The target is a DUF5655 domain-containing protein.

Target sequence: MNLQASGAADCVEARWQRLPTTWRLMHERGGSPVLSRGVLALIEAASAEPSLRRLYPFTTRFTLWFSARTSHPFEVVAPAVEPLPGGRFQVLSPTRKRVIGEADTARAAVALVVAGLAQAPYSDPDSDPDADSDPDA

Starting nanobody binder, numbered sequentially rather than by an antibody scheme: QVQLAETGGGLVQPGGARTLSCAASESISNLVIVGWYRQAPGKPRELVAEILDSGSIKYGDSLKGRFTISRDNAANTVNLQMNNLAPEDTALYYCNAVQLPDDDEYEYWGQGTQVTVSS

In silico complex, binder last:
């Protein structure tokens, strides 16, 4: 029973609702409070961006990714973003082979992700063909 | 991969009660969060209730007092007891679970079970 969009779209909205709870637990239970708080900040900032809100967010370690698919294997279609130990943020190409930029705040980092999503197809000419865009898979 | 299966849906009269169960393909002790979401026609999917491996519980804002979530370790299920059901509770109810091995997170969804409250 899908009245608005495909089942994938419905699952995406629920994912955005659950992911902050997951990362609050990671922060409370984990040994990396700066990084986990950074991931939380990135999730909150990204959830406010309509172009990212339509994508399925997932994390590997402390990297936030955006997938066009809602189940494995994921299809990464936007730059990835992660906190750094010093409290800054790093933005990476969808293949992780290139640093696109750094930012002082989660909001600024997410703005770079959005800019990268609008720029070009997720394929990067410098991509390593053997690299896995979902390192957890 | 954890598979989740919901049971207990169906047609119920207003004011009635129903228990939904979520069975997991692995021990629920390995799932740090198990929760219930629902999606009514024309509305976004919303949290109904979640229970952590610690026993801590959170309910959705609009559902307090009528719904109770619990773990049943013997049956390996997480159950949602729904009381005093009303037409606005008509929805597809989904089980959701999270594993947190190391610094990774894995999330699983069931296919859902329909609850229909009609007069």
């Amino acid at each position: 029973m899908n009245l608005q969009a495909s089942g994938a779209a419905d699952c995406v909205e629920a994912r955005w609702q659950r992911l902050p709870t997951t990362w609050r637990l990671m922060h409370e239970r984990g040994g990396s409070p700066v990084l986990s708080r950074g991931v939380l900040a990135l999730i909150e900032a990204a959830s406010a961006e309509p172009s990212l809100r339509r994508l399925y967010p997932f994390t590997t370690r402390f990297t936030l990714w955006f997938s066009a698919r809602t189940s494995h294997p994921f299809e990464v279609v936007a730059p990835a973003v992660e906190p750094l130990p010093g409290g800054r943020f790093q933005v990476l190409s969808p293949t992780r082979k290139r640093v696109i930029g750094e930012a002082d705040t989660a909001r600024a980092a997410v703005a770079l992700v959005v800019a990268g999503l609008a720029q070009a197809p997720y394929s990067d000419p410098d991509s390593d063909p053997d690299a896995d865009s979902d390192p957890d898979a | 991969q954890v598979q989740l299966a919901e049971t207990g849906g169906g047609l119920v009269q207003p004011g009635g009660a129903r228990t939904l169960s979520c069975a997991a393909s692995e021990s629920i002790s390995n799932l740090v969060i198990v929760g219930w979401y629902r999606q009514a026609p024309g509305k976004p999917r919303e949290l109904v209730a979640e229970i952590l491996d610690s026993g801590s519980i959170k309910y959705g804002d609009s559902l307090k007092g009528r719904f109770t979530i619990s773990r049943d370790n013997a049956a390996n299920t997480v159950n949602l007891q729904m009381n005093n059901l009303a037409p606005e509770d008509t929805a597809l109810y989904y089980c959701n679970a999270v594993q947190l091995p190391d610094d990774d997170e894995y999330e699983y969804w069931g296919q859902g079970t329909q609850v229909t409250v009609s007069s």

All structures and binding changes here are computed predictions, unconfirmed by measurement.

## Mutant 1: I57T

I57, in the binder's CDR2, has no lasting contact with the target. With I57T, computed binding is essentially unchanged, and the starting design remains the running best. Threonine makes no steady contact either, which probably explains the indifference.

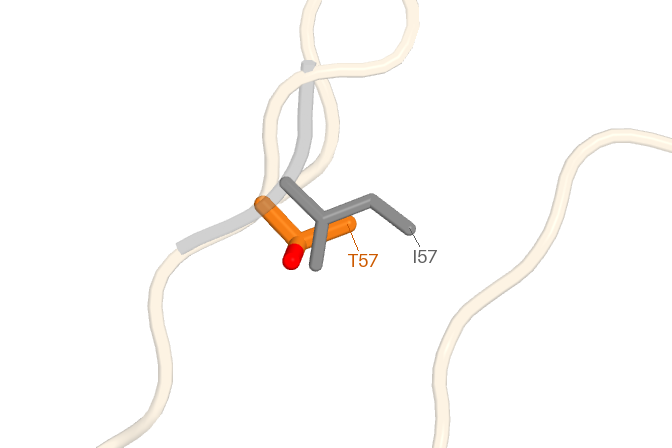
I57T, with the old side chain gray and the new one orange; target residues, blue in close-ups, are too distant to appear here. Dashes in these pictures mark polar contacts in a single prediction; only those that persist from model to model count as bonds in the text.

## Mutant 2: E107S

E107 in CDR3 lies against target R15 and forms a salt bridge with it. Serine sends computed binding sharply down and is discarded. No reliable bound structure emerges, plausibly because a short, neutral side chain cannot replace the charge pair.

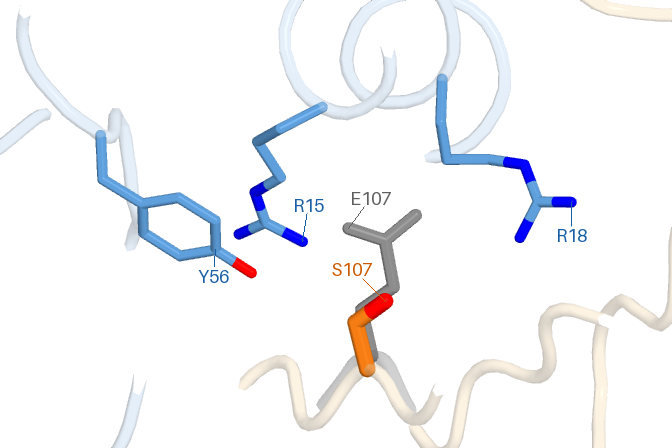
E107S beside target R15, R18 and Y56.

## Mutant 3: E50I/L52K

In CDR2, E50 forms a salt bridge with target R18, and L52 rests on target L25. Computed binding goes far down with E50I/L52K, so neither mutation is kept. The binder cannot be placed with confidence. Removing an acid and adding a lysine near an arginine-rich helix could both hurt, but their effects cannot be separated.

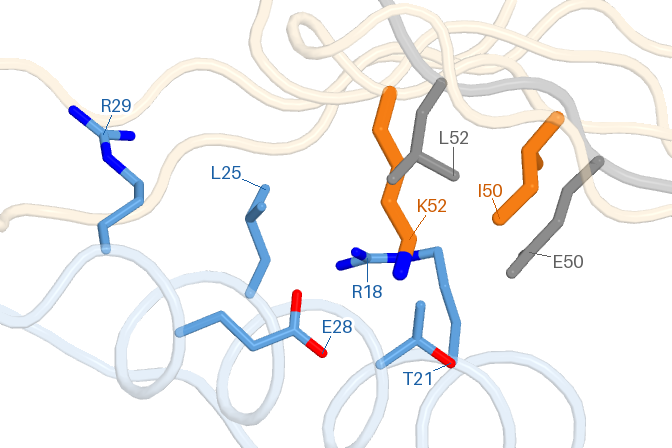
E50I/L52K with target R18, T21, L25, E28 and R29.

## Mutant 4: D53S/L100G

D53S removes a CDR2 acid paired with target R29, while L100G removes a CDR3 side chain that touches target M26. Computed binding falls steeply, and the running best stands. The model settles on no convincing complex. Lost nonpolar contact and a looser CDR3 are possible causes, though neither mutation is tested alone.

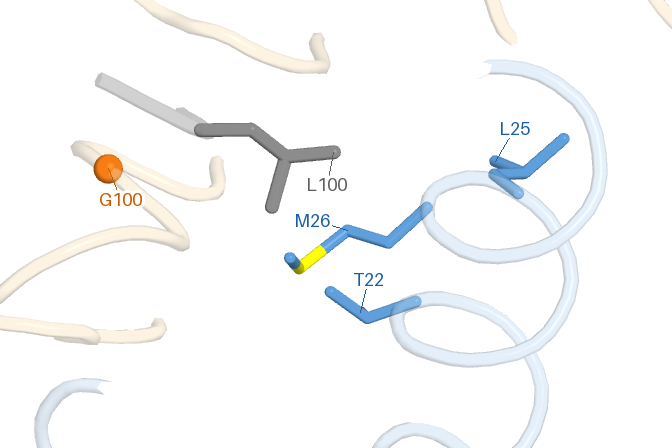
L100G near target T22, L25 and M26.

## Mutant 5: D53V/Y106R

Binder D53, the partner of target R29, now becomes valine, and Y106, a CDR3 residue without steady target contact, becomes arginine. Computed binding goes up, making D53V/Y106R the running best.

V53 has no lasting contact, and R106 only grazes target D136. New packing appears elsewhere: binder V32 and L100 meet target L25, and binder V98 meets target T22. The loops may sit more snugly on the helix, though either mutation could be responsible.

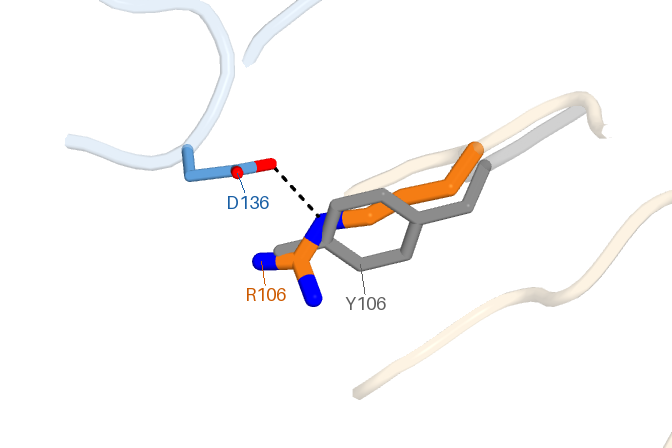
Y106R with target D136.

## Mutant 6: I33L/R106Y

I33 in CDR1 nestles against target R18, T21 and L25, while binder R106 skims target D136. I33L/R106Y brings computed binding far down and is dropped.

L33 keeps target R18 and T21 but loses L25, and Y106 touches target A137. Target R18 gains packing from binder E107 but loses its links to binder Y37 and E50. That disruption may contribute, although it cannot be assigned to one mutation.

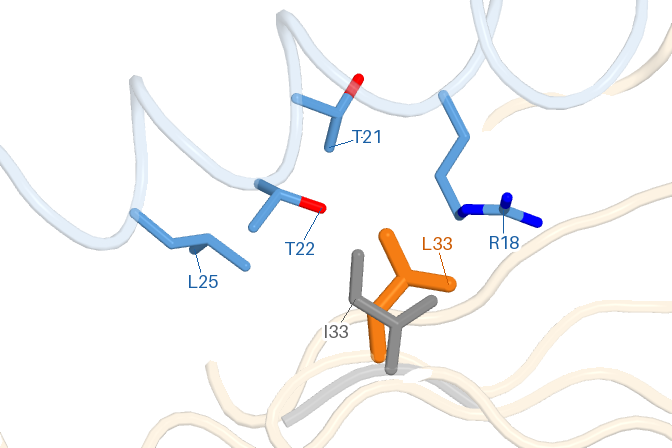
I33L among target R18, T21, T22 and L25.

## Mutant 7: E107S

In the running best, binder E107 forms salt bridges with target R15 and R18 and a hydrogen bond with target Y56. Computed binding again drops heavily with serine, so glutamate stays. No dependable complex is predicted. The same result in two backgrounds suggests that these arginines favor a long, acidic partner.

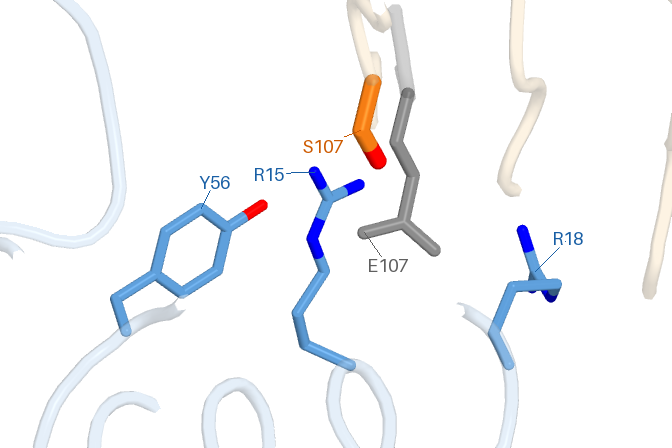
E107S facing target R15, R18 and Y56.

## Mutant 8: D102Y/E105H

In CDR3, the D102 backbone hydrogen-bonds to target R29. Binder E105 pairs with target R15, lies against T22, and hydrogen-bonds to both the side chain and backbone of T59. With D102Y/E105H, computed binding goes far down, and the pair is rejected. The bound arrangement is uncertain. Histidine probably cannot reproduce the glutamate's network, although the tyrosine may also contribute.

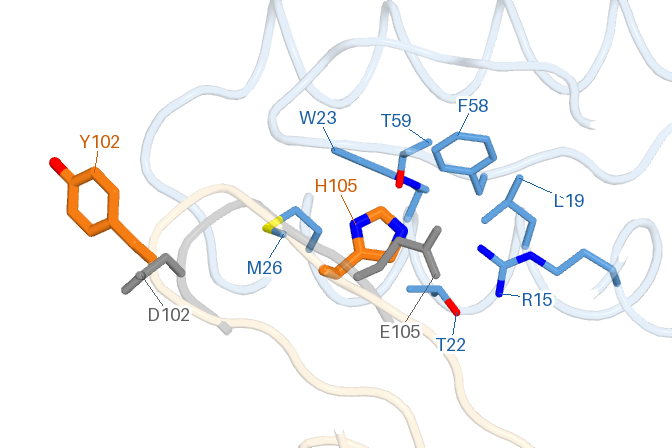
D102Y/E105H with target residues including R15, T22, M26 and T59.

## Mutant 9: D102P/D104E

Binder D102 bonds to target R29 through its own backbone, while D104, also in CDR3, hydrogen-bonds to the backbone of target R61. D102P/D104E lowers computed binding greatly and is not carried forward.

The binder shifts on the target. P102 has no steady contact, and E104 leans on target R61. Binder Y37 leaves target A14, and binder E105 loses its bond to the target T59 backbone. Proline's rigidity might distort the loop, but this pair alone cannot show that.

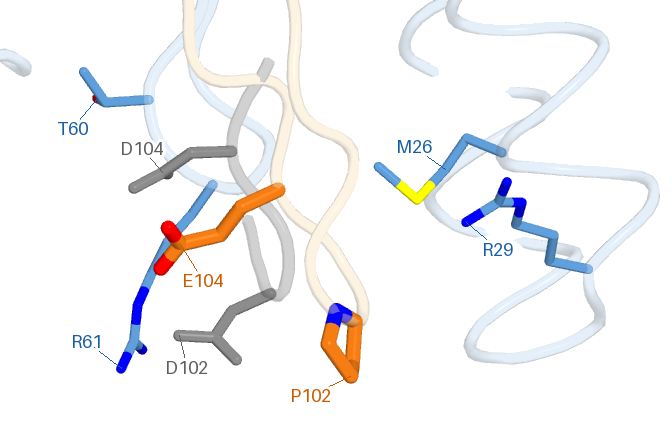
D102P/D104E near target M26, R29, T60 and R61.

## Mutant 10: E105T

E105T shortens and neutralizes the binder residue that links target R15, T22 and T59. Computed binding goes down, and E105 is retained.

Threonine touches target T22 and W23 and still hydrogen-bonds to T59, but the salt bridge and backbone bond disappear. Binder P44 gains contact with target D10, while binder E107 and W109 lose target Y56 and A14, respectively. A hydroxyl apparently does only part of the carboxylate's job.

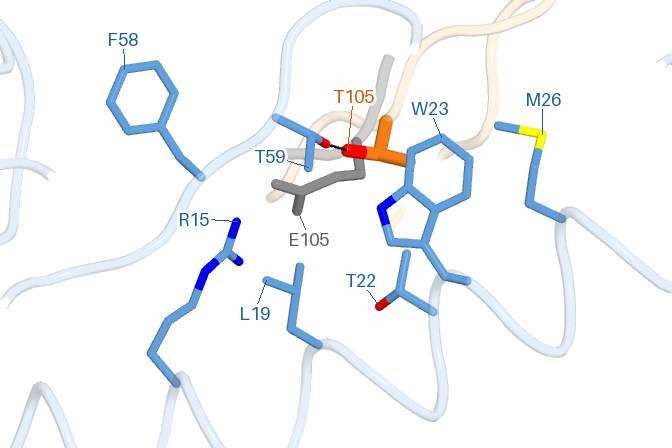
E105T with target residues including R15, T22, W23 and T59.

## Mutant 11: I57T

Binder I57 still has no steady target contact when I57T recurs. Computed binding holds about level, and the running best is unchanged. Threonine again finds no partner, suggesting that this position contributes little to the interface.

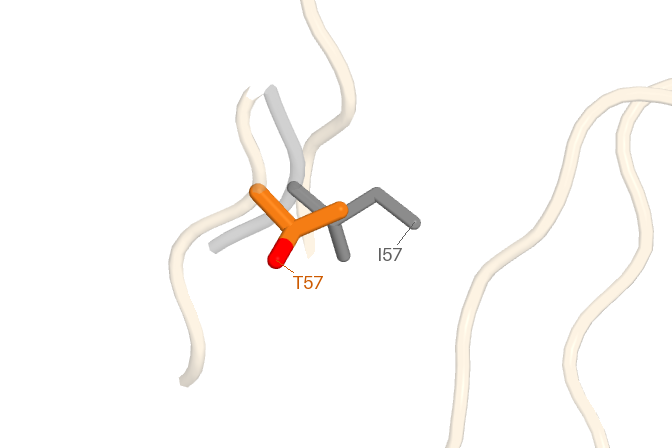
I57T, with no target residue near enough to draw.

## Mutant 12: V32E

V32 in CDR1 rests against target L25. Glutamate takes computed binding down, so valine stays. E32 forms a salt bridge with target R29, but binder L100 loses its backbone bond to that arginine, and binder V98 leaves target T22. The new charge pair seemingly fails to repay the packing and hydrogen bonding it displaces.

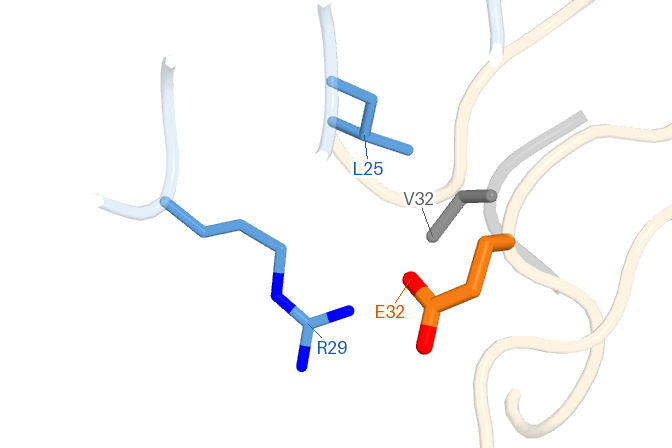
V32E beside target L25 and R29.

## Mutant 13: E105N

Binder E105, which engages target R15, T22 and T59, becomes asparagine. Computed binding goes down steeply, and the mutation is discarded. No trustworthy complex is predicted. Like threonine, asparagine lacks glutamate's charge and reach, which likely accounts for both losses.

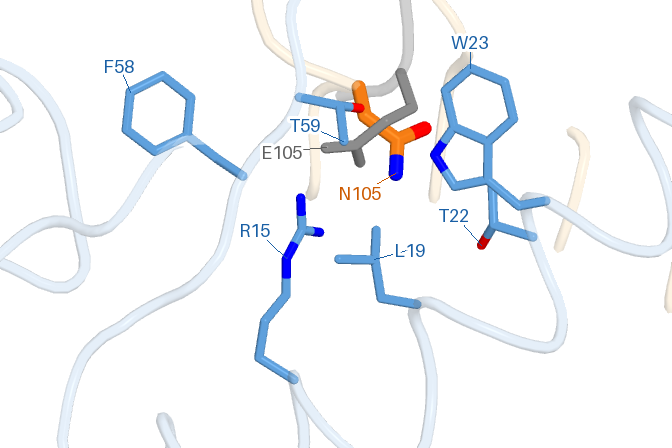
E105N with target residues including R15, T22 and T59.

## Mutant 14: N96W/R106Y

N96 in CDR3 hydrogen-bonds to target R18, and binder R106 brushes target D136. N96W/R106Y drives computed binding far down, leaving the running best in place.

Tryptophan lies against target R18 without the hydrogen bond, and Y106 has no steady partner. Binder P44 gains target D10, but binder I33 and V98 lose target R18, and V98 also loses target T22. The large ring may crowd its neighbors, though R106Y could also account for the drop.

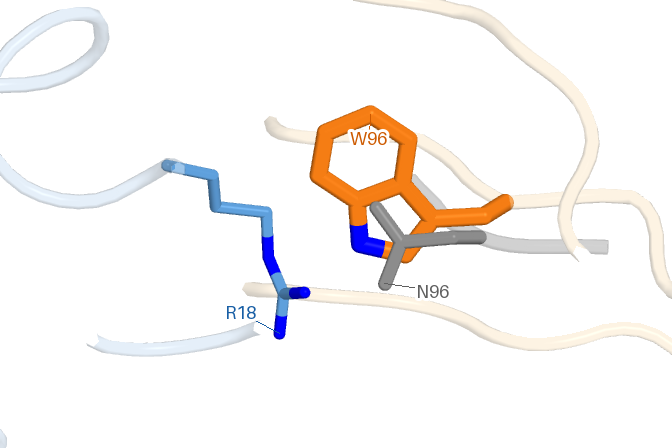
N96W next to target R18.

## Mutant 15: I33Y

I33Y places an aromatic ring where the binder's isoleucine fits against target R18, T21 and L25. Computed binding falls sharply, and isoleucine is kept. The model gives no reliable placement, perhaps because tyrosine is too bulky for this spot on the helix.

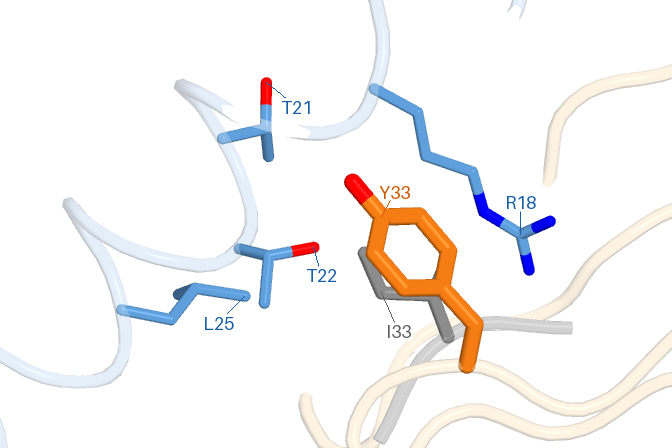
I33Y among target R18, T21, T22 and L25.

## Mutant 16: D104E

Binder D104, hydrogen-bonded to the backbone of target R61, grows by one methylene group. Computed binding goes up, and D104E joins the running best. Glutamate preserves the bond and adds packing against target T60, probably through its longer reach. This points to proline, or the combination, as the problem in mutant 9.

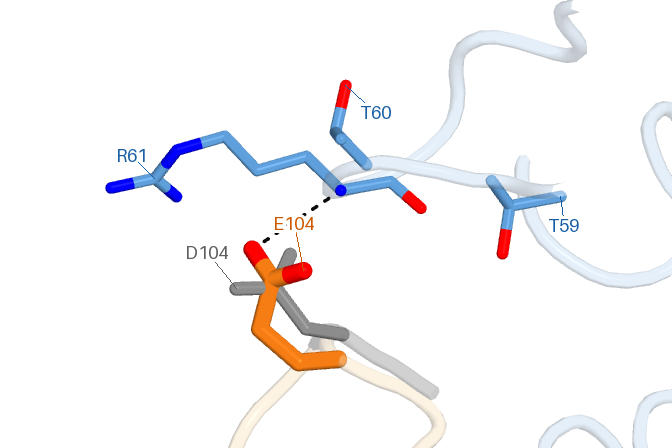
D104E alongside target T59, T60 and R61.

## Mutant 17: R106Y

Binder R106 now has no steady target contact, and R106Y alone restores the original tyrosine. Computed binding goes far down, so arginine stays. Y106 has no lasting contact either, while binder E105 loses its bond to the target T59 backbone. The contacts do not readily explain so large an effect. The result also cautions against blaming I33L or N96W for mutants 6 and 14, which both include R106Y.

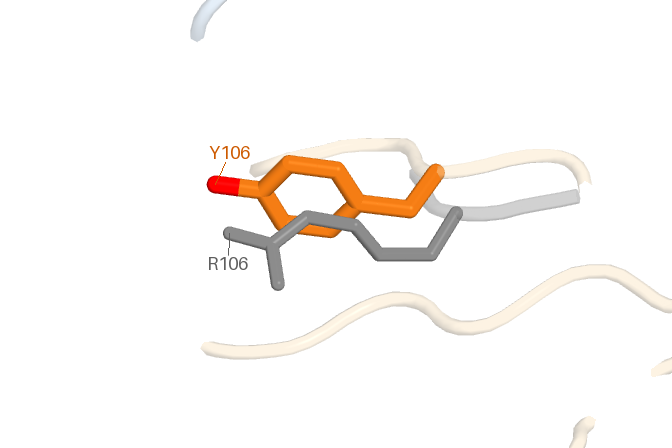
R106Y, with no target residue within drawing distance.

## Mutant 18: D102G

In the running best, binder D102 only grazes target M26. Removing its side chain sends computed binding up, and D102G is kept. G102 makes a backbone hydrogen bond to target R29, as aspartate does in an earlier background. Glycine's flexibility may help the loop recover that bond.

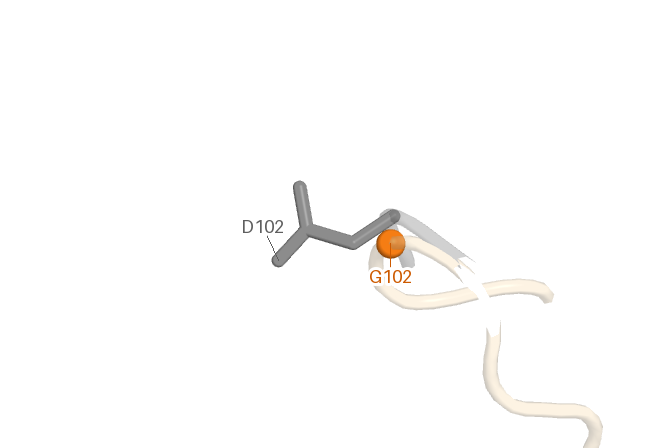
D102G, with no target residue close enough to be shown.

## What the predictions favor

The best design overall carries D53V/D102G/D104E/Y106R. Its computed binding is far above that of the starting design, and its interface is confidently predicted.

Final sequence: QVQLAETGGGLVQPGGARTLSCAASESISNLVIVGWYRQAPGKPRELVAEILVSGSIKYGDSLKGRFTISRDNAANTVNLQMNNLAPEDTALYYCNAVQLPGDEEREYWGQGTQVTVSS

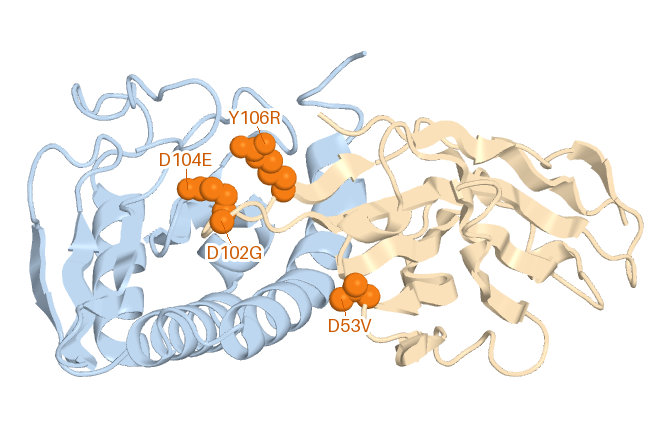
The final complex, with the target pale blue, the binder pale orange and the side chains changed by D53V/D102G/D104E/Y106R as orange spheres.

The predictions favor well-placed acids against this target's arginines: binder E105 and E107 at target R15, binder E50 and E107 at target R18, and binder D103 at target R61. Binder Y37 and N96 add hydrogen bonds to target R18, and binder E104 reaches target T60 and R61. In the framework, Q39 meets target D10 and W109 covers target A14.

They also favor aliphatic side chains at binder positions 32, 33, 52, 98 and 100, covering the target helix around T21, T22, L25 and M26. Glycine suits binder position 102, and arginine is preferred to tyrosine at 106 despite making little direct contact.

The changes to avoid in the binder, on these predictions, are short neutral residues at 105 or 107, a bulky ring at 33, and an acid at 32 that trades existing packing for a salt bridge. Proline at 102 and tryptophan at 96 are also suspect, although each appears only alongside another mutation.